The target is 4a-hydroxytetrahydrobiopterin dehydratase from Paraperlucidibaca, an enzyme that helps regenerate the tetrahydrobiopterin cofactor. Everything below about structure and binding was calculated; nothing was measured.

Target sequence: MNTLWPQWQTRDDGLHIAMGFANFDAVQGFVTELMAWAQRNDHHPEVSFGYAQATVRWFSHDAGAITERDQRAARATQQLMTTWGATVS

Starting design, a 90-residue minibinder: DDEEAEEGKKYFYKIYIYFYWRDPNGDEEIRRPMFFFFFRRSRRGRLLLALALLDFAFAILRIIGNRNAYVRIRMERTRVDDDDDEEEEE

Co-folded model of the target and the binder:
């Protein structure tokens, strides 16, 4: 089981991570694959993205808390970040 | 057909898309009108719609070409009341 990176921030409203990318196409690839993962797993993040950066928040609204689903999603997010060359901020 | 139907409940999915503009000199964020889409589609249909909306958002950001422009997207699952066929409204 992959360990969550220390850059994940635990807040009242979820697990947060911020990242940068080399270019806009990498941002697009990452966000597109992340949303595809979310649809396959029926667990959806809040994502913000701009020209060369993105942030991701995972939270289980039905539980009102961070759950194992969010941790699993965060590990999947890390794999996609690696695939698209993201640098944690 | 999806996991949302397993409990004998009906769900609608909303996609919220927000456009932001951060002023580089003042840290001001300009919040654009909220966009949401109501759909009762299959899992594949939801994916296709989400991908189309993402492509639109990325095209807009590419045209703007400004490092201070951002998009925020979230999806929300809303239960449909069995006694009422009307969509949930804000």
């Amino acid at each position: 089981m992959n360990t969550l990176w220390p850059q994940w921030q635990t807040r009242d409203d979820g697990l947060h991570i911020a990242m940068g990318f080399a270019n806009f196409d990498a941002v697009q690839g990452f966000v597109t694959e992340l949303m595809a993962w979310a649809q396959r797993n029926d667990h959806h993040p809040e994502v913000s993205f701009g020209y060369a950066q993105a942030t991701v928040r995972w939270f289980s609204h039905d539980a009102g808390a961070i759950t194992e689903r969010d941790q699993r999603a965060a590990r999947a997010t890390q794999q996609l970040m690696t695939t698209w060359g993201a640098t944690v901020s | 057909d999806d996991e949302e139907a397993e409990e004998g409940k009906k769900y609608f999915y909303k996609i919220y898309i927000y456009f932001y503009w951060r002023d580089p000199n003042g840290d001001e964020e300009i919040r654009r009108p909220m966009f949401f889409f109501f759909f009762r589609r299959s899992r594949r249909g939801r994916l296709l719609l989400a991908l189309a909306l993402l492509d639109f958002a990325f095209a807009i950001l590419r045209i703007i070409g400004n490092r201070n422009a951002y998009v925020r997207i979230r999806m929300e699952r809303t239960r449909v009341d069995d006694d009422d066929d009307e969509e949930e409204e804000e």

The starting design sat on the target with two elements. Its helix 1 placed L47, L54, F58 and L61 against a largely nonpolar surface made by the target's F24, V27, V31, M35, A36 and F49, while R62 formed a salt bridge with the target's D25. Its strand 4 ran along a target strand, with V71 and I73 pairing backbone to backbone with F49 and V47. At the edge, Y13 and R77 reached the target's D42. Each design below changed the parent sequence, meaning the best design so far, and its replacements were kept only if it ranked better.

### Design 1: Y70->F and R74->S

Binder strand 4 received both replacements, Y70->F and R74->S. Predicted affinity was essentially unchanged, and the parent sequence stayed. Y70 had covered the target's F49, G50 and Q53 and hydrogen-bonded to Q53; F70 kept the coverage without the bond. S74 still touched E46, as R74 had. The aromatic ring probably mattered more than its hydroxyl.

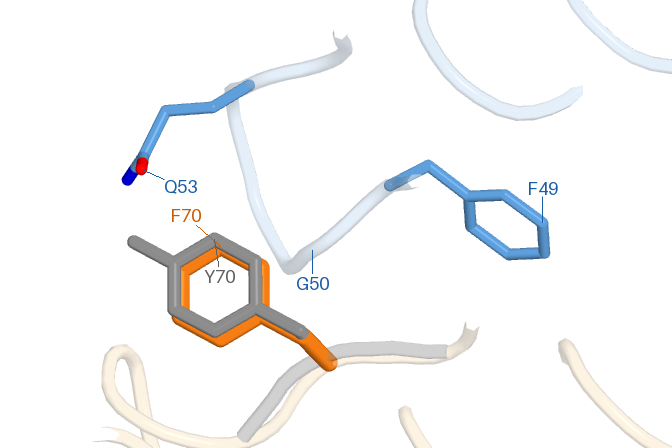
Y70->F beside the target's F49, G50 and Q53 (blue), with the old side chain gray and the new one orange. Only one of the repeated predictions is pictured each time, with dashes for its possible hydrogen bonds; the description keeps to bonds found in a majority of the models.

### Design 2: R62->L and I73->M

This design combined R62->L on helix 1 with I73->M on strand 4. It was predicted to bind far more weakly, so neither was kept. R62 had rested on the target's F24 and bridged to D25; I73 had paired with V47 and covered F49. The model could not place the new interface reliably, so its contacts explain little. Leucine's lack of charge, which rules out the bridge to D25, may have contributed.

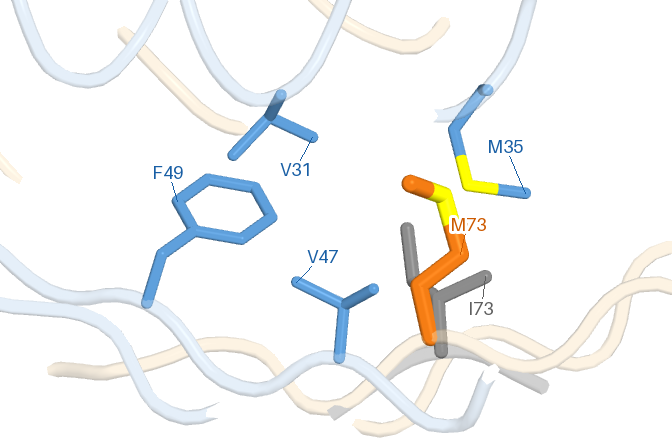
I73->M near the target's V31, M35, V47 and F49.

### Design 3: Y70->F and R74->E

Y70->F returned, now beside R74->E. The design scored level with the parent sequence in predicted affinity, and was not adopted. F70 again kept its contacts with the target's F49, G50 and Q53 but not the hydrogen bond. E74 put a negative charge close to the target's E46 at no visible cost, perhaps because this contact contributed little. R62 gained a hydrogen bond to Q28, while L47, F58 and M75 each lost a contact.

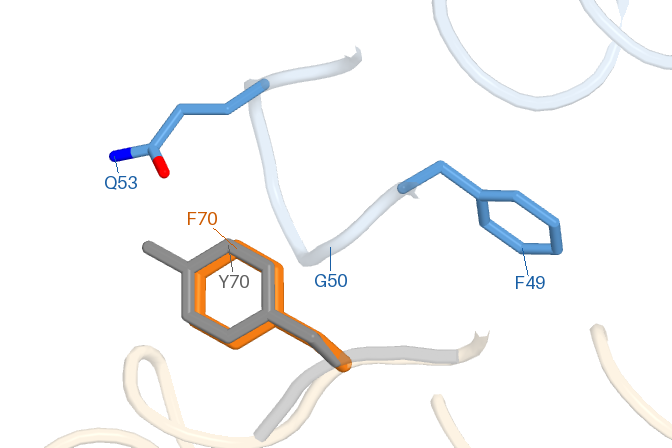
Y70->F, in the design with R74->E, near the target's F49, G50 and Q53.

### Design 4: E4->N and R67->Y

Two loop positions changed, E4->N and R67->Y. The pair was computed to be neutral, leaving the parent sequence in place. Residue 4 had no steady target contact before or after. R67 had leaned on the target's Y51; Y67 did so too and added A52. That extra aromatic contact was probably too peripheral to matter.

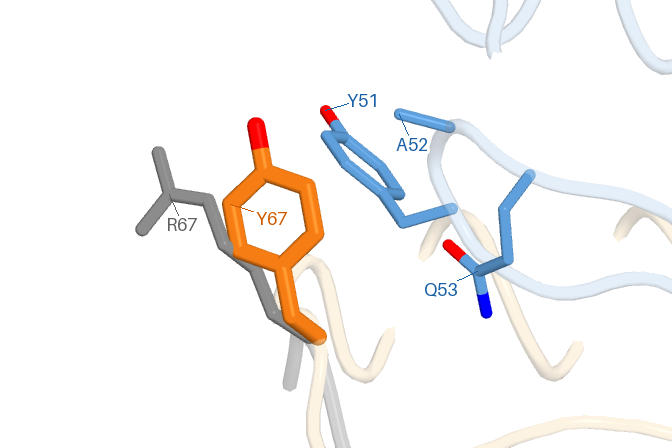
R67->Y near the target's Y51, A52 and Q53.

### Design 5: D55->N and R62->Q

Both replacements fell on helix 1: D55->N and R62->Q. Predicted affinity decreased sharply, and the parent sequence stayed. The binder shifted on the target, and Q62 lost both the contact with F24 and the salt bridge with D25. L47 and L54 also lost helix contacts, while I60 and I63 moved onto F24. A neutral glutamine cannot replace arginine's charge, a likely factor, though D55->N was not tested separately.

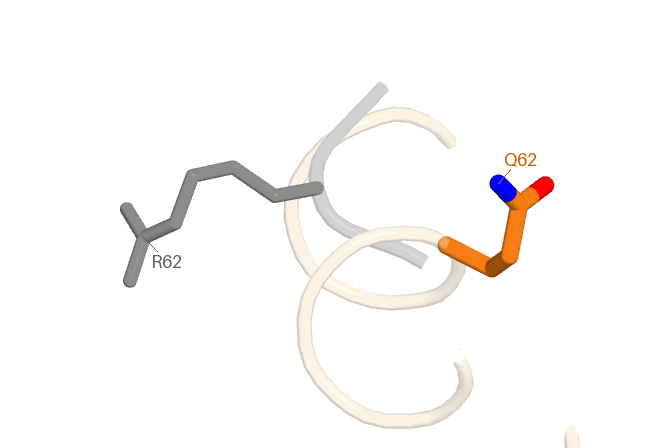
R62->Q, with the old binder laid onto the new pose; no target residue is close enough to be drawn.

### Design 6: R46->Q and R67->Q

R46->Q on helix 1 was joined by R67->Q in the loop. The design was predicted to bind about as tightly as the parent sequence, which was retained. R46 had only grazed the target's Q39, and Q46 made no steady contact. Q67 gave up Y51 for a marginal touch on A52. Both positions seemed to contribute little as arginine.

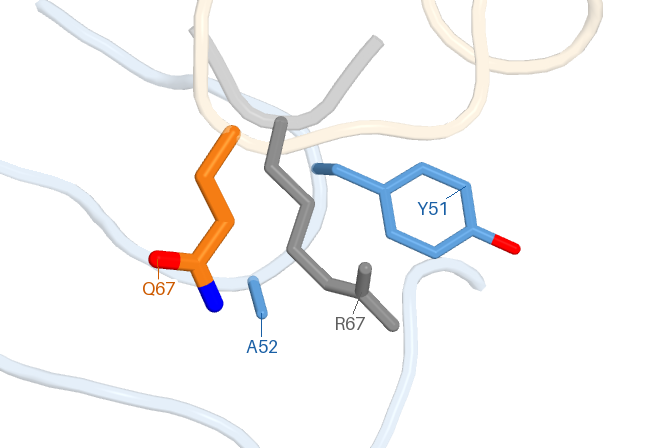
R67->Q near the target's Y51 and A52.

### Design 7: F12->A and R67->P

Here F12->A on strand 1 accompanied R67->P in the loop. No meaningful change in affinity was expected, and neither replacement was carried forward. F12 had not touched the target steadily, and neither did A12. P67 kept only a marginal contact with the target's Y51, which again suggests that this loop contact was dispensable.

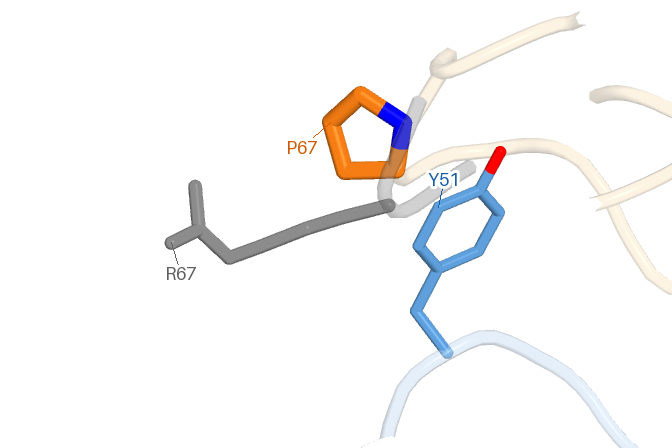
R67->P near the target's Y51.

### Design 8: F58->Y and Y70->F

F58->Y on helix 1 was paired with Y70->F on strand 4. The design was computed to be favorable, clearly above the parent sequence, and both replacements were carried forward. Y58 kept its contacts with the target's F24, Q28, V31 and F49, lost V27, and gained side-chain hydrogen bonds to T32 and to the backbones of Q28 and T32. F70 kept its surface contacts. The added hydroxyl at 58 may have helped, but the pair does not isolate it.

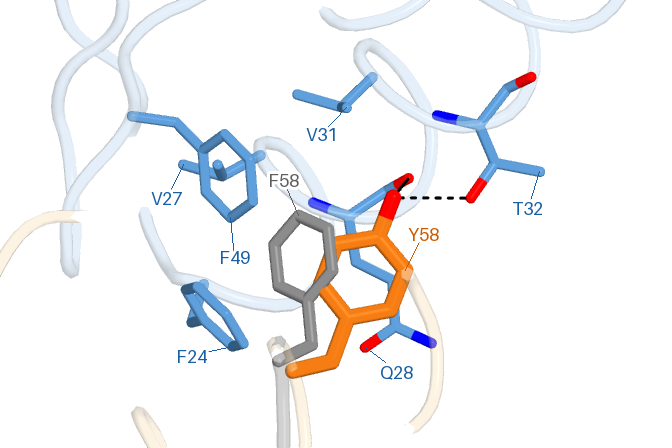
F58->Y among the target's F24, V27, Q28, V31, T32 and F49.

### Design 9: Y13->R and L61->Y

Y13->R on strand 1 came with L61->Y on helix 1. Predicted affinity fell far below that of the parent sequence, which stayed. R13 formed a salt bridge with the target's D42 and touched H44. Y61 hydrogen-bonded to the backbone of Y51 but left F49, while L54 lost V31 and F49. The bulkier, more polar side chain at 61 may have disturbed nonpolar packing that the new polar contacts did not repay.

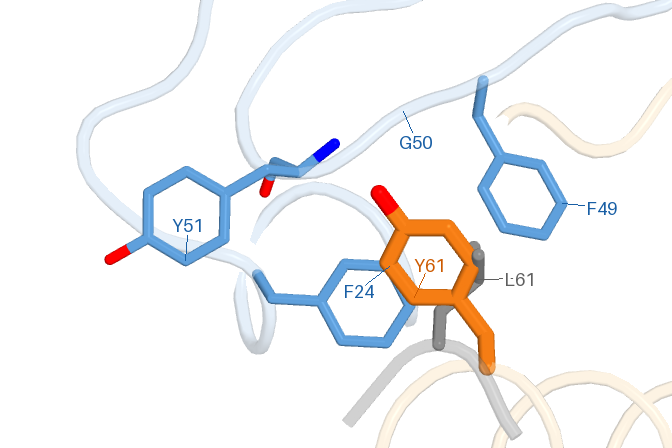
L61->Y near the target's F24, F49, G50 and Y51.

### Design 10: R43->Y and G65->W

The replacements were R43->Y on helix 1 and G65->W in the loop. The design was expected to reduce affinity severely, and was dropped. R43 had lain at the margin of the target's Q39, and G65 at the margin of Y51. No reliable placement emerged for the variant, so the contacts do not explain the loss. The bulk of tryptophan in place of glycine is one possible cause.

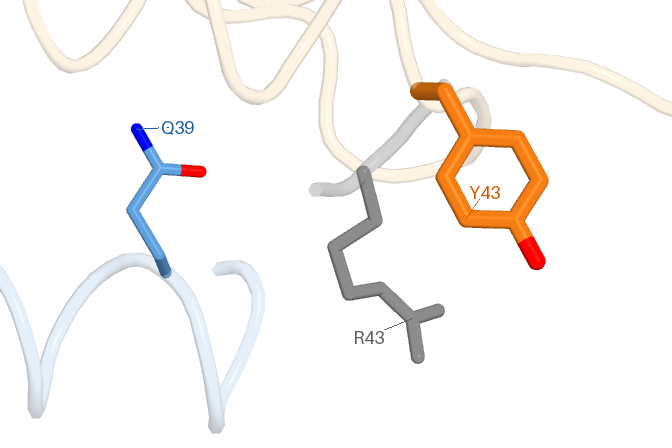
R43->Y near the target's Q39, with the variant laid onto the earlier design's pose.

### Design 11: L54->T and A69->S

L54->T on helix 1 was combined with A69->S on strand 4. The design was predicted to bind more weakly, and the parent sequence stayed. L54 had covered the target's V31, M35 and F49; T54 kept only V31. Y58 also lost its hydrogen bonds to T32. S69, like A69, stayed marginal. A smaller, more polar side chain at 54 probably filled this nonpolar surface poorly.

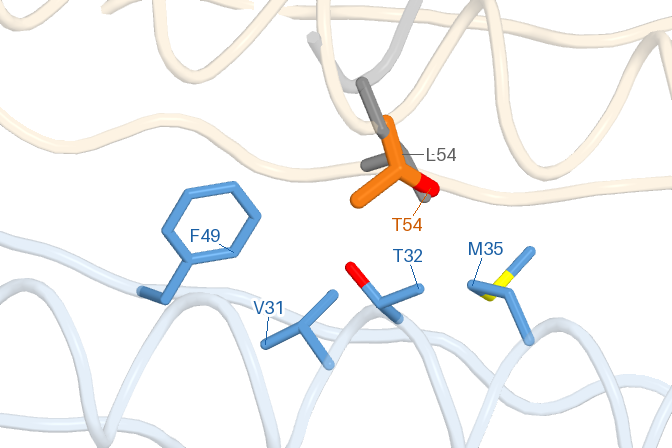
L54->T near the target's V31, T32, M35 and F49.

### Design 12: A69->D and I73->W

Both replacements were on strand 4: A69->D and I73->W. Predicted affinity held steady, and neither was adopted. W73 kept its contact with the target's M35 and its backbone pairing with V47, though not its side-chain contact with V47. F70 lost F49 and G50. The retained nonpolar character at 73 may explain the tolerance.

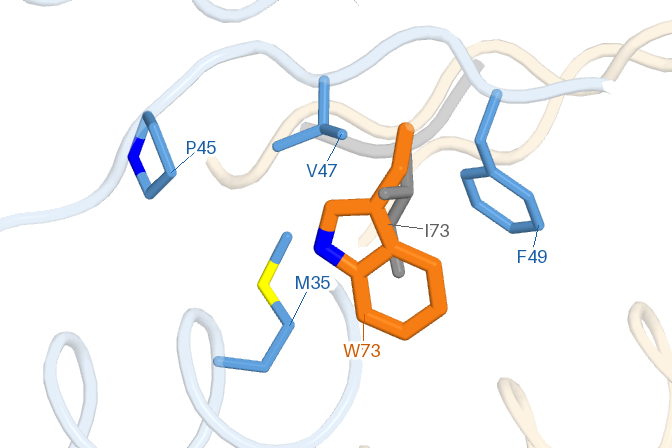
I73->W near the target's M35, P45, V47 and F49.

### Design 13: Y13->V and R62->Y

Y13->V on strand 1 was joined by R62->Y on helix 1. The combination was computed to be strongly unfavorable, so the parent sequence remained. V13 lost the hydrogen bond to the target's D42. Y62 lost everything R62 had held: the contact with F24, the salt bridge with D25 and the hydrogen bond to Q28. Tyrosine lacks arginine's positive charge, a plausible part of the loss.

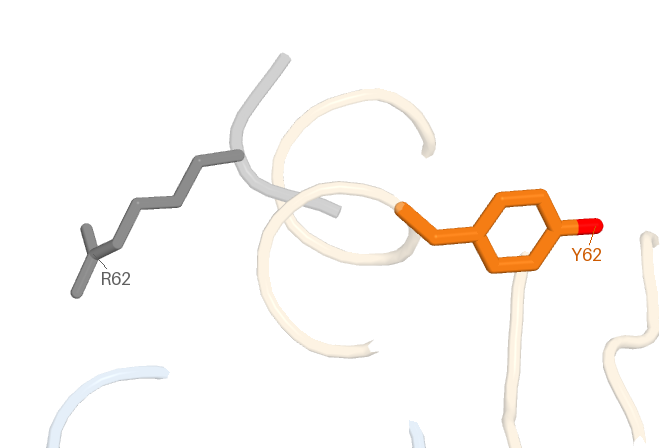
R62->Y, with the old binder laid onto the new pose; no target residue is close enough to be drawn.

### Design 14: Y58->W and I73->K

Y58->W on helix 1 was tried with I73->K on strand 4. The design scored far below the parent sequence in predicted affinity, and was set aside. Y58 had contacted the target's F24, Q28, V31, T32 and F49, and I73 had covered M35 and V47. The new pose was too uncertain to interpret. Lysine's charge may have suited that nonpolar surface badly.

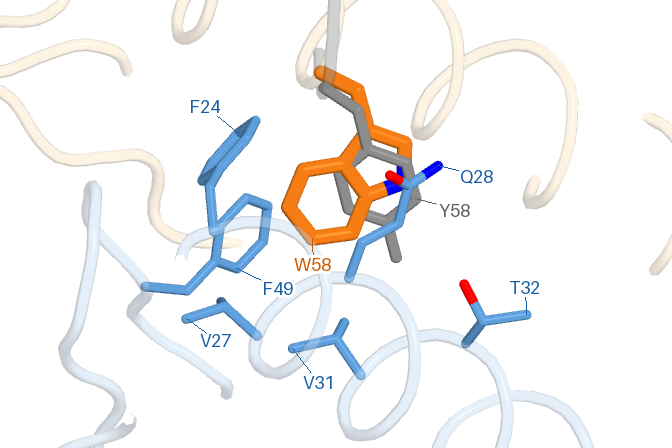
Y58->W among the target's F24, V27, Q28, V31, T32 and F49.

### Design 15: L47->H and L54->F

Helix 1 took both replacements, L47->H and L54->F. Predicted affinity decreased, and the parent sequence stayed. H47 kept the target's Q39 but lost A36; F54 kept V31 and M35 but lost F49. Leucine's size and shape may fit better at 54, although histidine's polarity at 47 could equally have contributed.

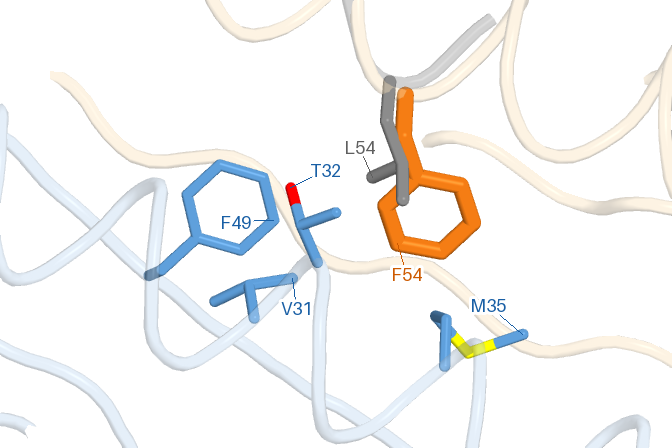
L54->F near the target's V31, T32, M35 and F49.

### Design 16: N66->F and M75->N

N66->F in the loop was paired with M75->N on strand 4. The design was predicted to bind less tightly than the parent sequence, which was kept. N75 still touched the target's H44 but lost Q39, and F66 found no steady contact. R72 gained a salt bridge with E46, without rescuing the design. The shorter, polar side chain at 75 may have cost useful contact.

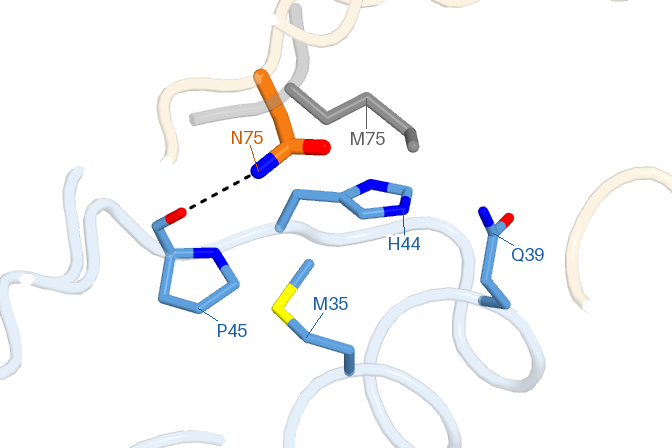
M75->N near the target's M35, Q39, H44 and P45.

### Design 17: R46->M and A50->L

Helix 1 received R46->M and A50->L. The design was expected to enhance affinity plainly, and both replacements joined F58->Y and Y70->F in the parent sequence. R46 and A50 had only brushed the target's Q39. M46 now lay firmly against Q39, and L50 reached M35. Y13 switched its hydrogen bond from D42 to Q39, and L54 kept only M35. Larger nonpolar side chains probably used this surface better, though the two were not separated.

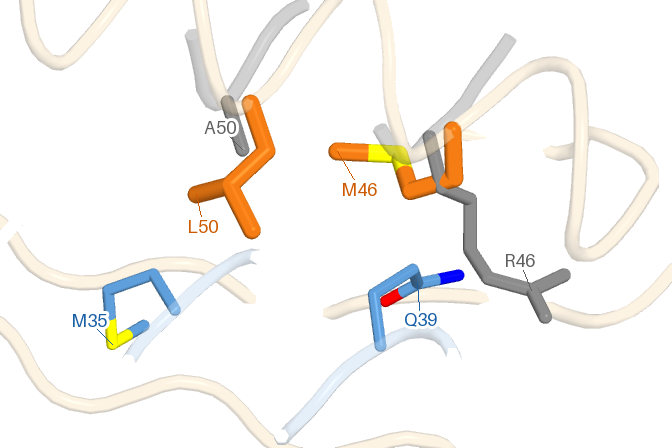
R46->M and A50->L near the target's M35 and Q39.

### Design 18: Y58->F and N66->D

Y58->F on helix 1 accompanied N66->D in the loop. Predicted affinity was nearly identical, and the parent sequence kept Y58. F58 lost the hydrogen bonds to the target's Q28 and T32 but held F24, Q28, V31 and F49 and regained V27. Residue 66 had no steady contact either way. The aromatic ring again appeared to matter more than the hydroxyl.

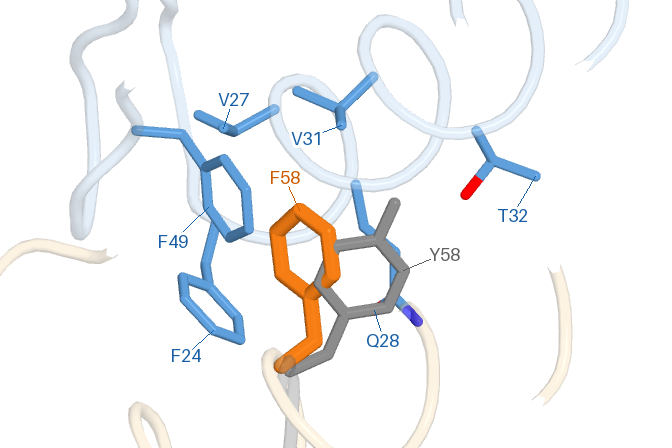
Y58->F among the target's F24, V27, Q28, V31, T32 and F49.

### Design 19: Y58->R and M75->S

Y58->R on helix 1 was combined with M75->S on strand 4. The design was predicted to bind much more weakly, and was not kept. The binder shifted. R58 formed a salt bridge with the target's D25 and a hydrogen bond to Q28, but lost V31, T32 and F49. S75 still touched H44. Exchanging an aromatic ring for a charged chain probably sacrificed nonpolar contact that the new bridge did not repay.

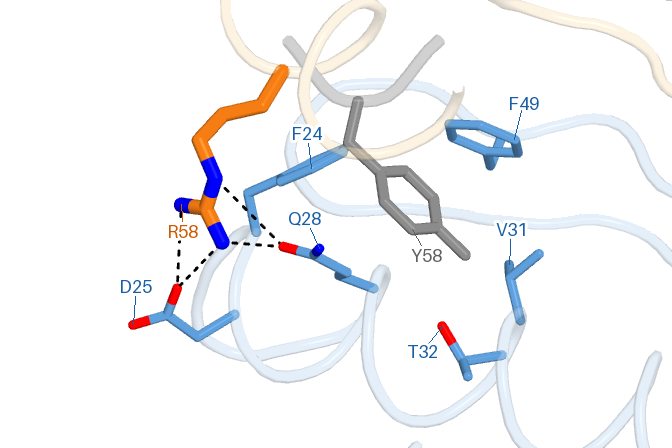
Y58->R among the target's F24, D25, Q28, V31, T32 and F49.

### The best design and what this target wants

The overall best was Design 17, carrying F58->Y, Y70->F, R46->M and A50->L. It was predicted to bind far more tightly than the starting design.

Best design: DDEEAEEGKKYFYKIYIYFYWRDPNGDEEIRRPMFFFFFRRSRRGMLLLLLALLDFAYAILRIIGNRNAFVRIRMERTRVDDDDDEEEEE

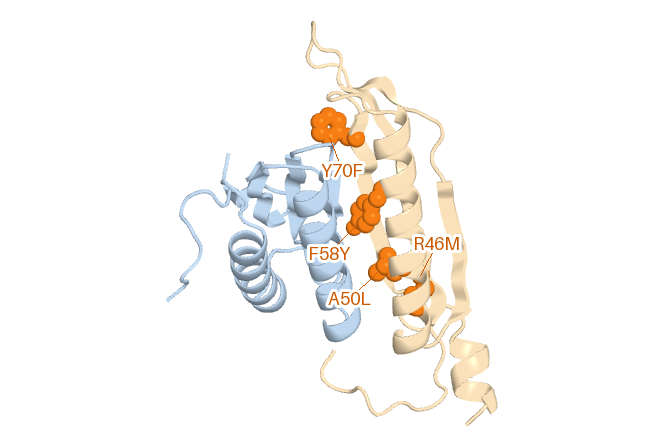
The whole final complex, with the target pale blue, the binder pale orange, and side chains that differ from the start as orange spheres.

The predictions favor a nonpolar helix face against the target's F24, V31, M35 and F49, flanked by one well-placed positive charge. Position 58 wants an aromatic ring: tyrosine and phenylalanine both served, while the designs with tryptophan or arginine fared far worse. Position 62 appears to want arginine, facing D25 and F24; leucine, glutamine and tyrosine all accompanied large losses. Leucine looks best at 54, and probably at 61 and 47. Methionine at 46 and leucine at 50 are a promising pair.

On strand 4, phenylalanine or tyrosine suits 70, against F49, G50 and Q53. Position 73 accepted isoleucine or tryptophan, but designs with methionine or lysine failed badly. Methionine seems preferable to asparagine or serine at 75. Positions 67 and 74 tolerated varied chemistry, so effort there promises little.

The main things to avoid are losing the charge at 62, putting polar or charged side chains into the nonpolar helix face, and expecting a new salt bridge or hydrogen bond to repay lost packing. Most replacements were tested in pairs, so these single-position lessons remain provisional.